Biochemist: The target is a STAS/SEC14 domain-containing protein from Candidatus Zymogenus saltonus.

Target sequence: MKKEIAKNDLYEIYVDTTKNRTHIIYRGFWENLNDVPNLLEDHKRAMSEVKRGFTSITDISEMKTPGQDVIQLLIEMRNISNKKGQGKIARIVDKALIKIVSRRVDRESDMDLDVENFATYKEAEAWLDSFEN

Starting binder: MKKKIKDMTNEELLDYIDSAGDEKKEDPPSKKEIFEIYDTYFSRVEKGEGDETALKIAFLTILNLL

Co-folded model of the target and the binder:
């Protein structure tokens, strides 16, 4: 069962306490910090609901690229997640980007990655679930 | 010696930021340079001179590296 932490036109954040997993959707254009004034506090609330080793599904397939100040905010949020012990991240991206992202993964190595990109939620969740079974 | 990021073509910038994930590259971009590449792409897209797909790739590269 997912607990709703935040939901608005630009983002949604849920926590599944059974799987110890965050479900995040970002969408639209975030030009500056005024577009997402509560995002940092909403993220901190989500972090209070997870345990070390939590996984994440982050859907950015409908997100346009954000402005520079928003990039810095996202980095701060990632640092907070890392301190809380974030594990693997499945990121859902625009289908058009999958071929490009997949080529990069193929060229690097077959090492276990903490972050992986997918075209669909089903693939992302299956990947994360494979490490629990 | 080193070509300025603002002087690189969209293709050169994509190749440069792509090298950040390649451990065999001799001179990958620094974190500061990766942000500068993103800023450059963002500015070009705003002016109608950019490639939105390349900008999204730069965004993903930043997220994957940080």
């Amino acid at each position: 069962m997912k607990k709703e932490i935040a939901k608005n036109d630009l983002y949604e954040i849920y926590v599944d306490t059974t799987k110890n997993r965050t479900h995040i959707i970002y969408r639209g254009f975030w030009e500056n910090l005024n577009d997402v004034p509560n995002l940092l506090e909403d993220h901190k609330r989500a972090m209070s609901e997870v345990k070390r080793g939590f996984t994440s599904i982050t859907d950015i397939s409908e997100m346009k690229t954000p402005g520079q100040d928003v990039i810095q905010l996202l980095i701060e949020m990632r640092n907070i997640s890392n301190k809380k012990g974030q594990g693997k991240i499945a990121r859902i991206v625009d289908k058009a980007l999958i071929k490009i992202v997949s080529r990069r993964v193929d060229r690097e190595s077959d090492m276990d990655l903490d972050v992986e990109n997918f075209a669909t939620y089903k693939e992302a969740e299956a990947w994360l679930d494979s490490f629990e079974n | 010696m080193k070509k300025k990021i603002k002087d690189m073509t969209n293709e050169e910038l994509l190749d440069y930021i792509d090298s950040a994930g390649d451990e065999k590259k001799e001179d990958p971009p620094s974190k500061k340079e990766i942000f500068e590449i993103y800023d450059t792409y963002f500015s070009r897209v705003e002016k109608g001179e950019g490639d939105e797909t390349a900008l999204k790739i730069a965004f993903l590269t930043i997220l994957n590296l940080l």

Structural biologist: All structures and binding effects here are computed, and would need experiments to confirm them.

Biochemist: What do I57L, L60E and I62H do in the binder's third helix?

Structural biologist: The variant underperforms the starting design in silico. Neither docks convincingly, so contacts can't explain the difference, and the start remains the running best.

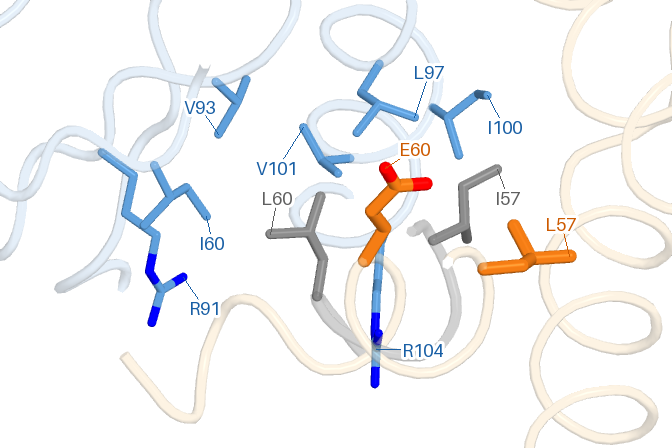
L60E and I57L near target Ile60, Arg91 and Leu97, with old side chains gray, new ones orange and target residues blue. These views use one predicted model apiece and draw its polar contacts as dashes; the text follows the consensus of the predictions, so the two can differ.

Biochemist: And F42I in the second helix, with L66W at the binder's tip?

Structural biologist: The predicted effect is about neutral. The binding mode remains uncertain, and neither substitution is kept.

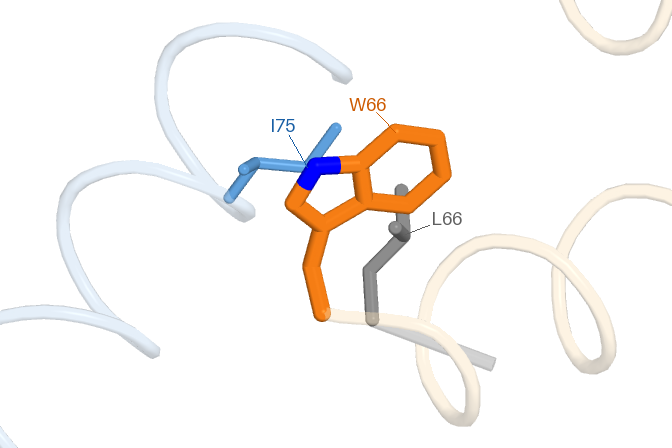
L66W beside target Ile75.

Biochemist: What about F59M, in the third helix?

Structural biologist: It performs much like the start in silico. Trading a ring for a flexible chain leaves the binder's placement unresolved, so Phe59 stays.

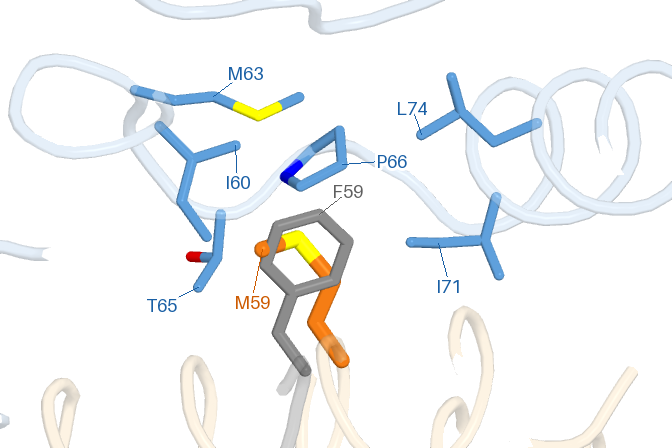
F59M with target Met63, Pro66, Ile71 and Leu74.

Biochemist: L14V in the first helix, plus I57F and L66M?

Structural biologist: Expected affinity is essentially unchanged. These hydrophobic exchanges produce no reliable docking, and none carries forward.

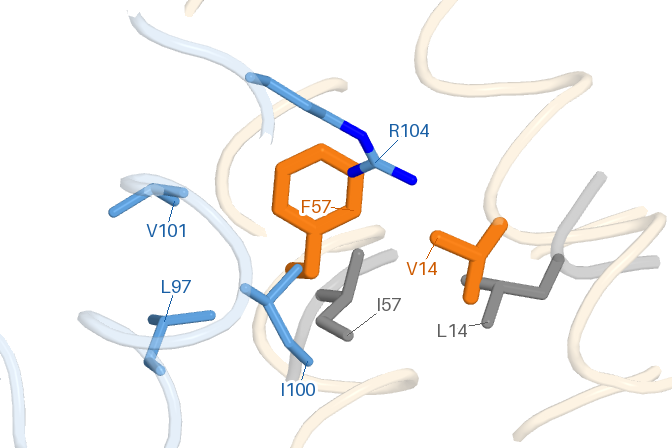
I57F and L14V, with target Leu97, Ile100, Val101 and Arg104.

Biochemist: How does F59H fare?

Structural biologist: It is less likely to bind, by the model. Histidine is more polar than phenylalanine or methionine, which may matter, but there is no trustworthy interface to inspect.

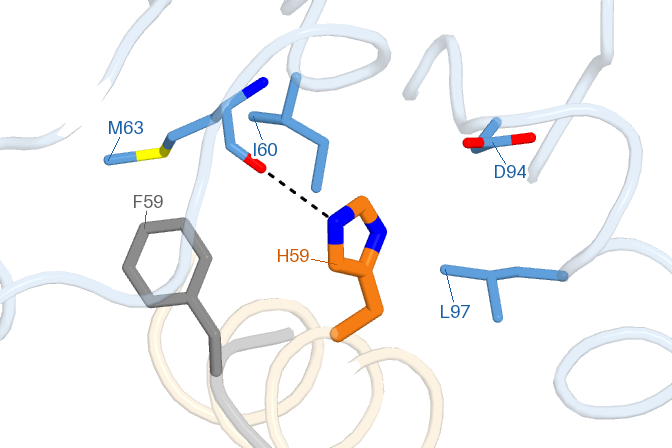
F59H near target Ile60, Met63, Asp94 and Leu97, with the old binder laid onto the new pose.

Biochemist: And L63W, near the end of the third helix?

Structural biologist: It is expected to enhance affinity greatly, and becomes the running best. The binder now has a well-defined position. Its Trp63 nestles against target Tyr26, Ile60, Leu74 and Arg91, with a backbone hydrogen bond to Arg78. The broad indole probably fills a hollow that leucine cannot, anchoring the helix.

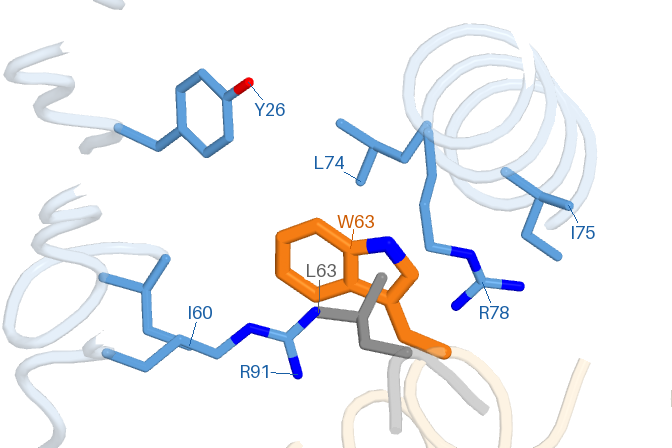
L63W among target Tyr26, Ile60, Leu74, Arg78 and Arg91.

Biochemist: What happens on adding D18E and F42K?

Structural biologist: The predicted effect is positive, and both join the running best. Binder Phe42 rests against target Phe29 and Gly67, whereas Lys42 forms a salt bridge with target Glu31. In the first helix, Asp18 has no steady partner, while the longer Glu18 just reaches target Arg104. Complementary charges plausibly help, though I can't divide the credit.

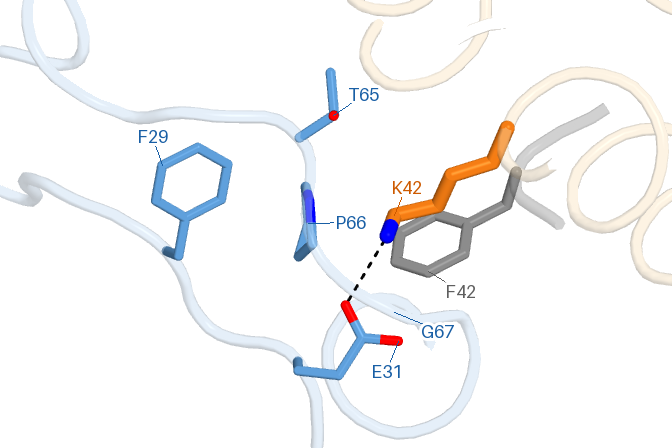
F42K with target Phe29, Glu31 and Gly67.

Biochemist: Then E18S with L55V?

Structural biologist: That underperforms badly in silico and is dropped. Binder position 18 still grazes target Arg104, and 55 still meets Thr65. Elsewhere, binder Leu60 loses target Ile60, although Lys42 and Ile62 gain contacts. The missing charge or valine's poorer fit to a helix could contribute, but the contacts offer no clear explanation.

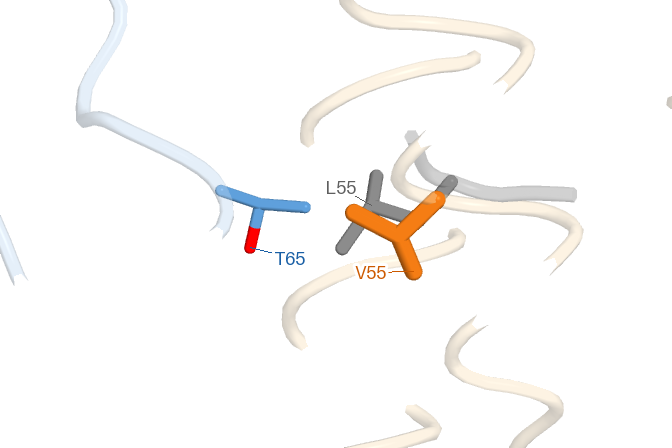
L55V beside target Thr65.

Biochemist: What about S19T, T53V and I57F?

Structural biologist: This variant outperforms the running best in silico and replaces it. Binder Thr53 touches only target Leu97, while Val53 adds Ala96 and Ile100. Phe57 keeps isoleucine's contacts with target Leu97 and Ile100 and extends to Val101 and Arg104. Binder Leu60 also gains Leu97, while position 19 makes no lasting contact either way. Fuller coverage of this hydrophobic target helix is the likely benefit. I57F made no evident difference in the earlier combination, perhaps because Trp63 was absent.

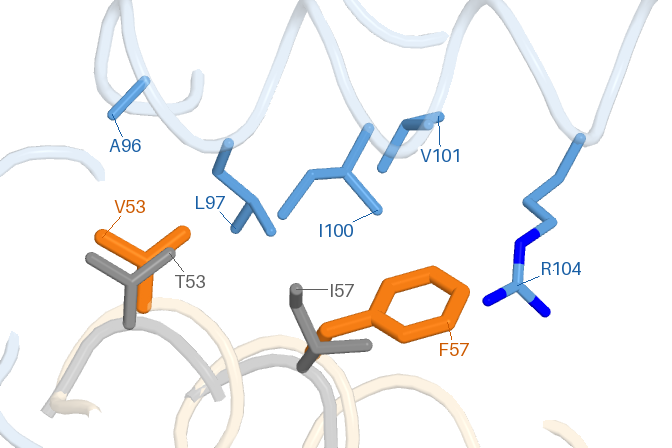
I57F and T53V against target Ala96, Leu97, Ile100, Val101 and Arg104.

Biochemist: What does K56P do to that design?

Structural biologist: It is expected to reduce affinity sharply. Binder Lys56 hydrogen-bonds to the backbone of target Ile60 and Met63, forms a salt bridge with Asp94, and lies along Thr65 and Leu97. Proline retains only Leu97, which binder Val53 now loses. It offers neither charge nor hydrogen-bond donors and may also distort the helix, so Lys56 stays.

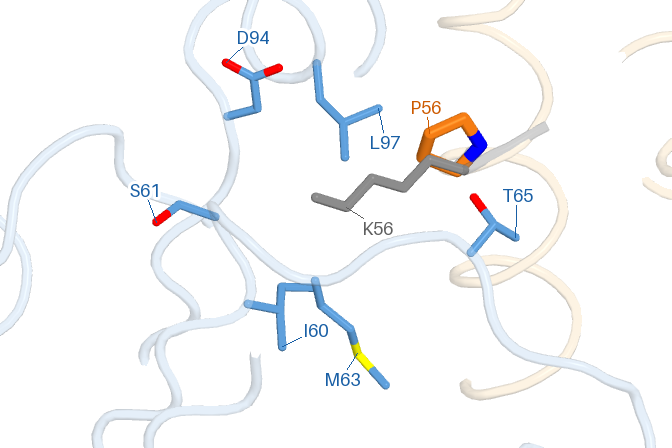
K56P with target Ile60, Met63, Thr65, Asp94 and Leu97.

Biochemist: And F35Y, F59K and W63K together?

Structural biologist: The variant is far less likely to bind, by the model, and no longer docks reliably. In the running best, Phe35 covers target Gln68, Ile71 and Gln72; Phe59 sits among Met63, Pro66, Ile71 and Leu74; and Trp63 meets Leu74, Ile75 and Arg91. Putting two charges onto largely hydrophobic surface probably costs the most, though no substitution is isolated.

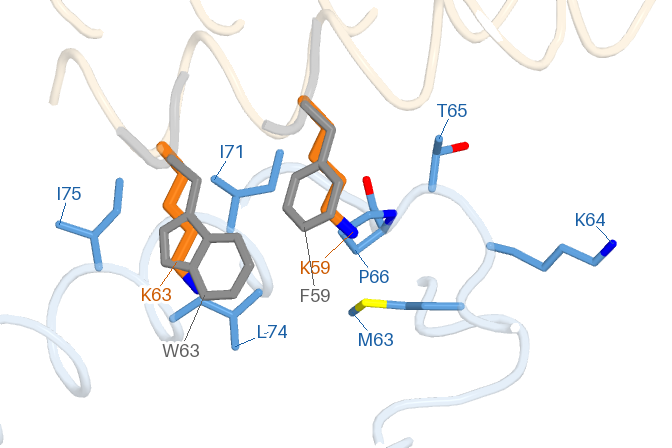
W63K and F59K near target Met63, Pro66, Ile71, Leu74 and Ile75, with the variant laid onto the earlier pose.

Biochemist: What about F35S alone, in the second helix?

Structural biologist: The predicted effect is strongly negative. Serine loses target Ile71 and Gln72 and only brushes Gln68. Binder Tyr38 also loses its hydrogen bond to the backbone of target Pro66, and Lys42 its salt bridge, despite some new contacts elsewhere. The ring of Phe35 seems to seat the whole second helix, and it is retained.

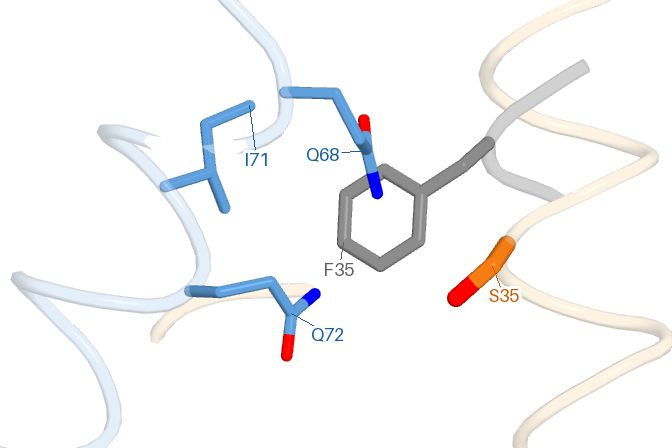
F35S facing target Gln68, Ile71 and Gln72.

Biochemist: How do Y38L and L66I fare?

Structural biologist: They underperform by a wide margin in silico. Lacking tyrosine's hydroxyl and reach, binder Leu38 forfeits the hydrogen bond to target Pro66 and scarcely meets Ile71. Binder Ile66 gains target Ile75 but loses the backbone hydrogen bond to Arg78. Either loss could matter, and neither substitution is kept.

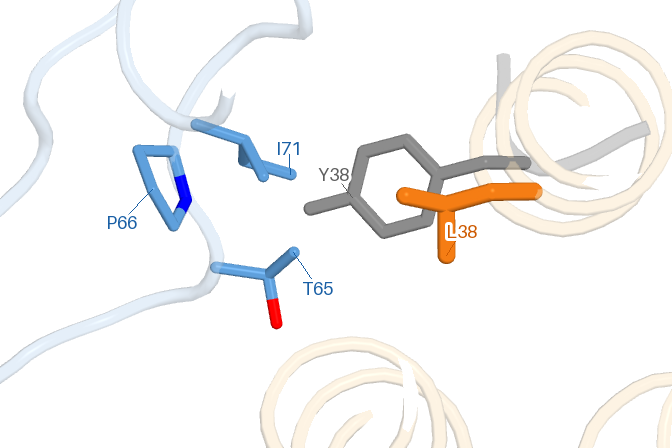
Y38L near target Thr65, Pro66 and Ile71.

Biochemist: And K42L, K56F and F59I?

Structural biologist: A steep fall in affinity is expected, and the binder's placement becomes uncertain. Hydrophobic replacements for its two lysines cannot pair with target Glu31 and Asp94, while Ile59 is smaller than the ring it replaces. Parts of this site apparently need polar partners, so both lysines and Phe59 remain.

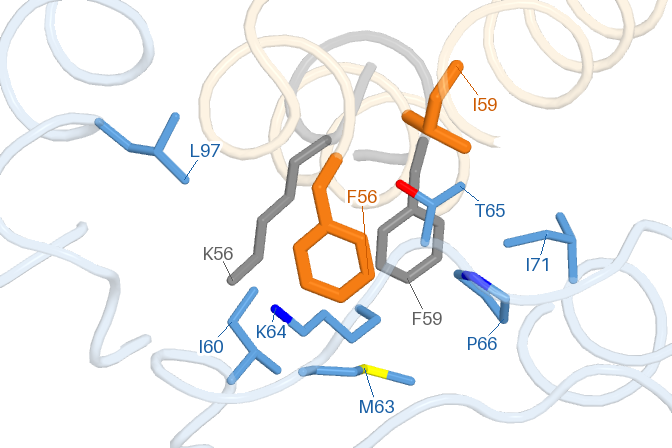
K56F and F59I with target Ile60, Met63, Pro66, Ile71 and Leu97.

Biochemist: What of F35M, Y38S and L55R?

Structural biologist: By the model, binding is much less likely, with no dependable docking left. The binder gives up both rings that cover target Ile71, and a charged side chain replaces the leucine against Thr65. Those changes plausibly compound one another, and all are discarded.

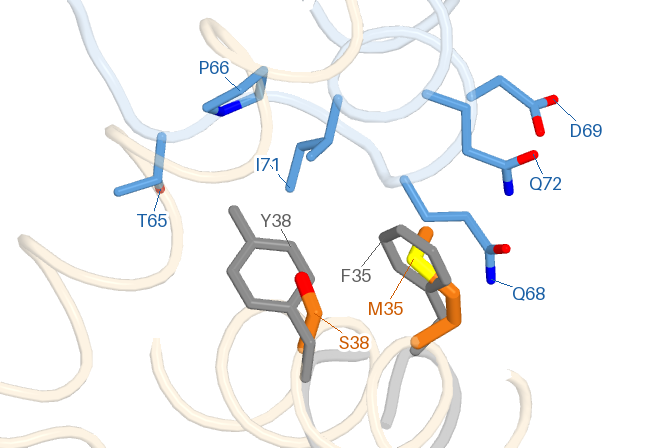
F35M and Y38S near target Pro66, Gln68, Ile71 and Gln72, with the variant laid onto the earlier pose.

Biochemist: What does L66V do by itself?

Structural biologist: Its predicted effect is negative, so Leu66 stays. The binder's last residue keeps its backbone hydrogen bond to target Arg78 and even adds contact with Ile75, so the contacts don't account for the decline.

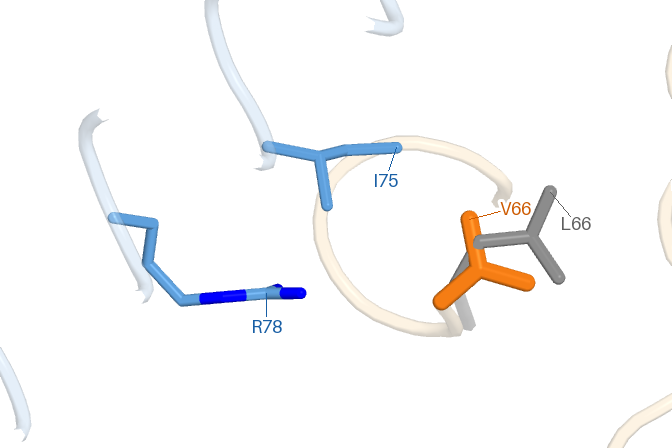
L66V beside target Ile75 and Arg78.

Biochemist: And K31L, E46Y and F57Y?

Structural biologist: The combination underperforms markedly in silico and is set aside. Binder position 31 loses its faint contact with target Gln72. Tyr46 removes a negative charge close to target Glu31 but only skims that residue and Phe29. Tyr57 keeps all of phenylalanine's partners. Its hydroxyl may sit poorly on that hydrophobic patch, but the cause is unclear.

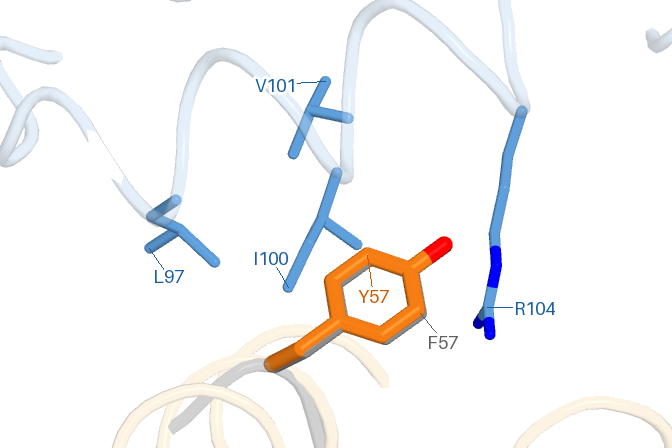
F57Y against target Leu97, Ile100, Val101 and Arg104.

Biochemist: How about I62W, in the third helix?

Structural biologist: It is expected to reduce affinity substantially. Binder Ile62 lightly touches target Ile71 and Ile75, whereas tryptophan only grazes Ile75. That small difference hardly explains the drop, though the bulk may crowd neighboring side chains. Ile62 stays.

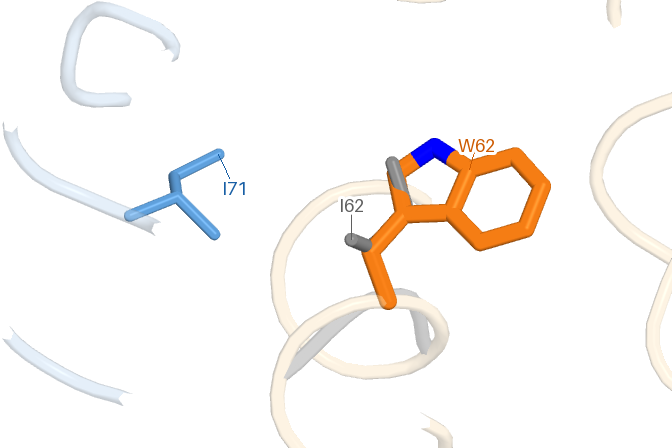
I62W near target Ile71.

Biochemist: And F35M, Y38Q and K56G?

Structural biologist: The predicted effect is heavily negative, and the binder has no convincing position. Its second helix again loses both rings against target Ile71, while glycine removes the side chain that bridges target Asp94 and the backbone of Ile60 and Met63. Any of these losses could contribute.

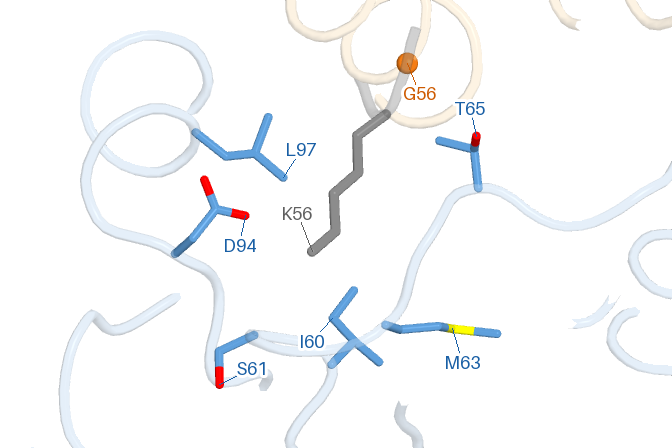
K56G near target Ile60, Met63 and Asp94, with the variant laid onto the earlier pose.

Biochemist: Which design comes out best overall?

Structural biologist: The one carrying D18E, S19T, F42K, T53V, I57F and L63W. It far outperforms the start in silico, with a confidently modelled interface.

Final binder: MKKKIKDMTNEELLDYIETAGDEKKEDPPSKKEIFEIYDTYKSRVEKGEGDEVALKFAFLTIWNLL

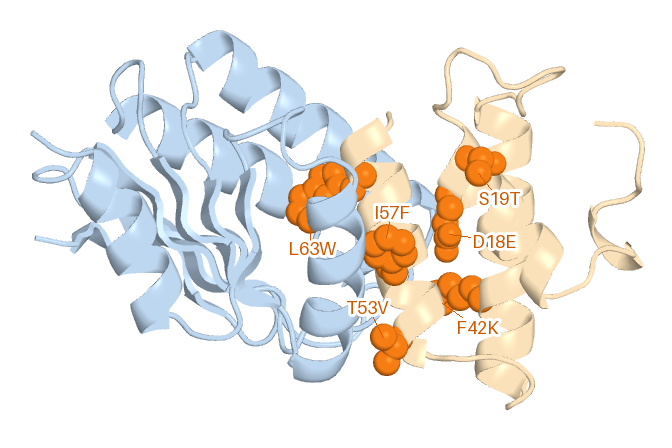
The final complex, with the target pale blue, the binder pale orange and side chains that differ from the start as orange spheres.

Biochemist: So what does this target want from a binder?

Structural biologist: The predictions favor a hydrophobic third helix, anchored by Trp63 against target Leu74, Ile75 and Arg91. Binder Phe59 lies beside it, while Val53, Phe57 and Leu60 cover the patch around target Leu97. On the second helix, they favor aromatic Phe35 and Tyr38 over target Ile71, with the tyrosine hydrogen-bonding to Pro66. They also favor matched charges: binder Lys56 with target Asp94 and nearby backbone, Lys42 with Glu31, and Glu18 with Arg104, though the last two are never tested singly.

They disfavor shrinking binder position 35, proline at 56, tryptophan at 62 and valine at 66. Combinations that strip out the interface lysines or put charges in place of the rings also fare poorly. Extra bulk appears useful only where the target has room for it.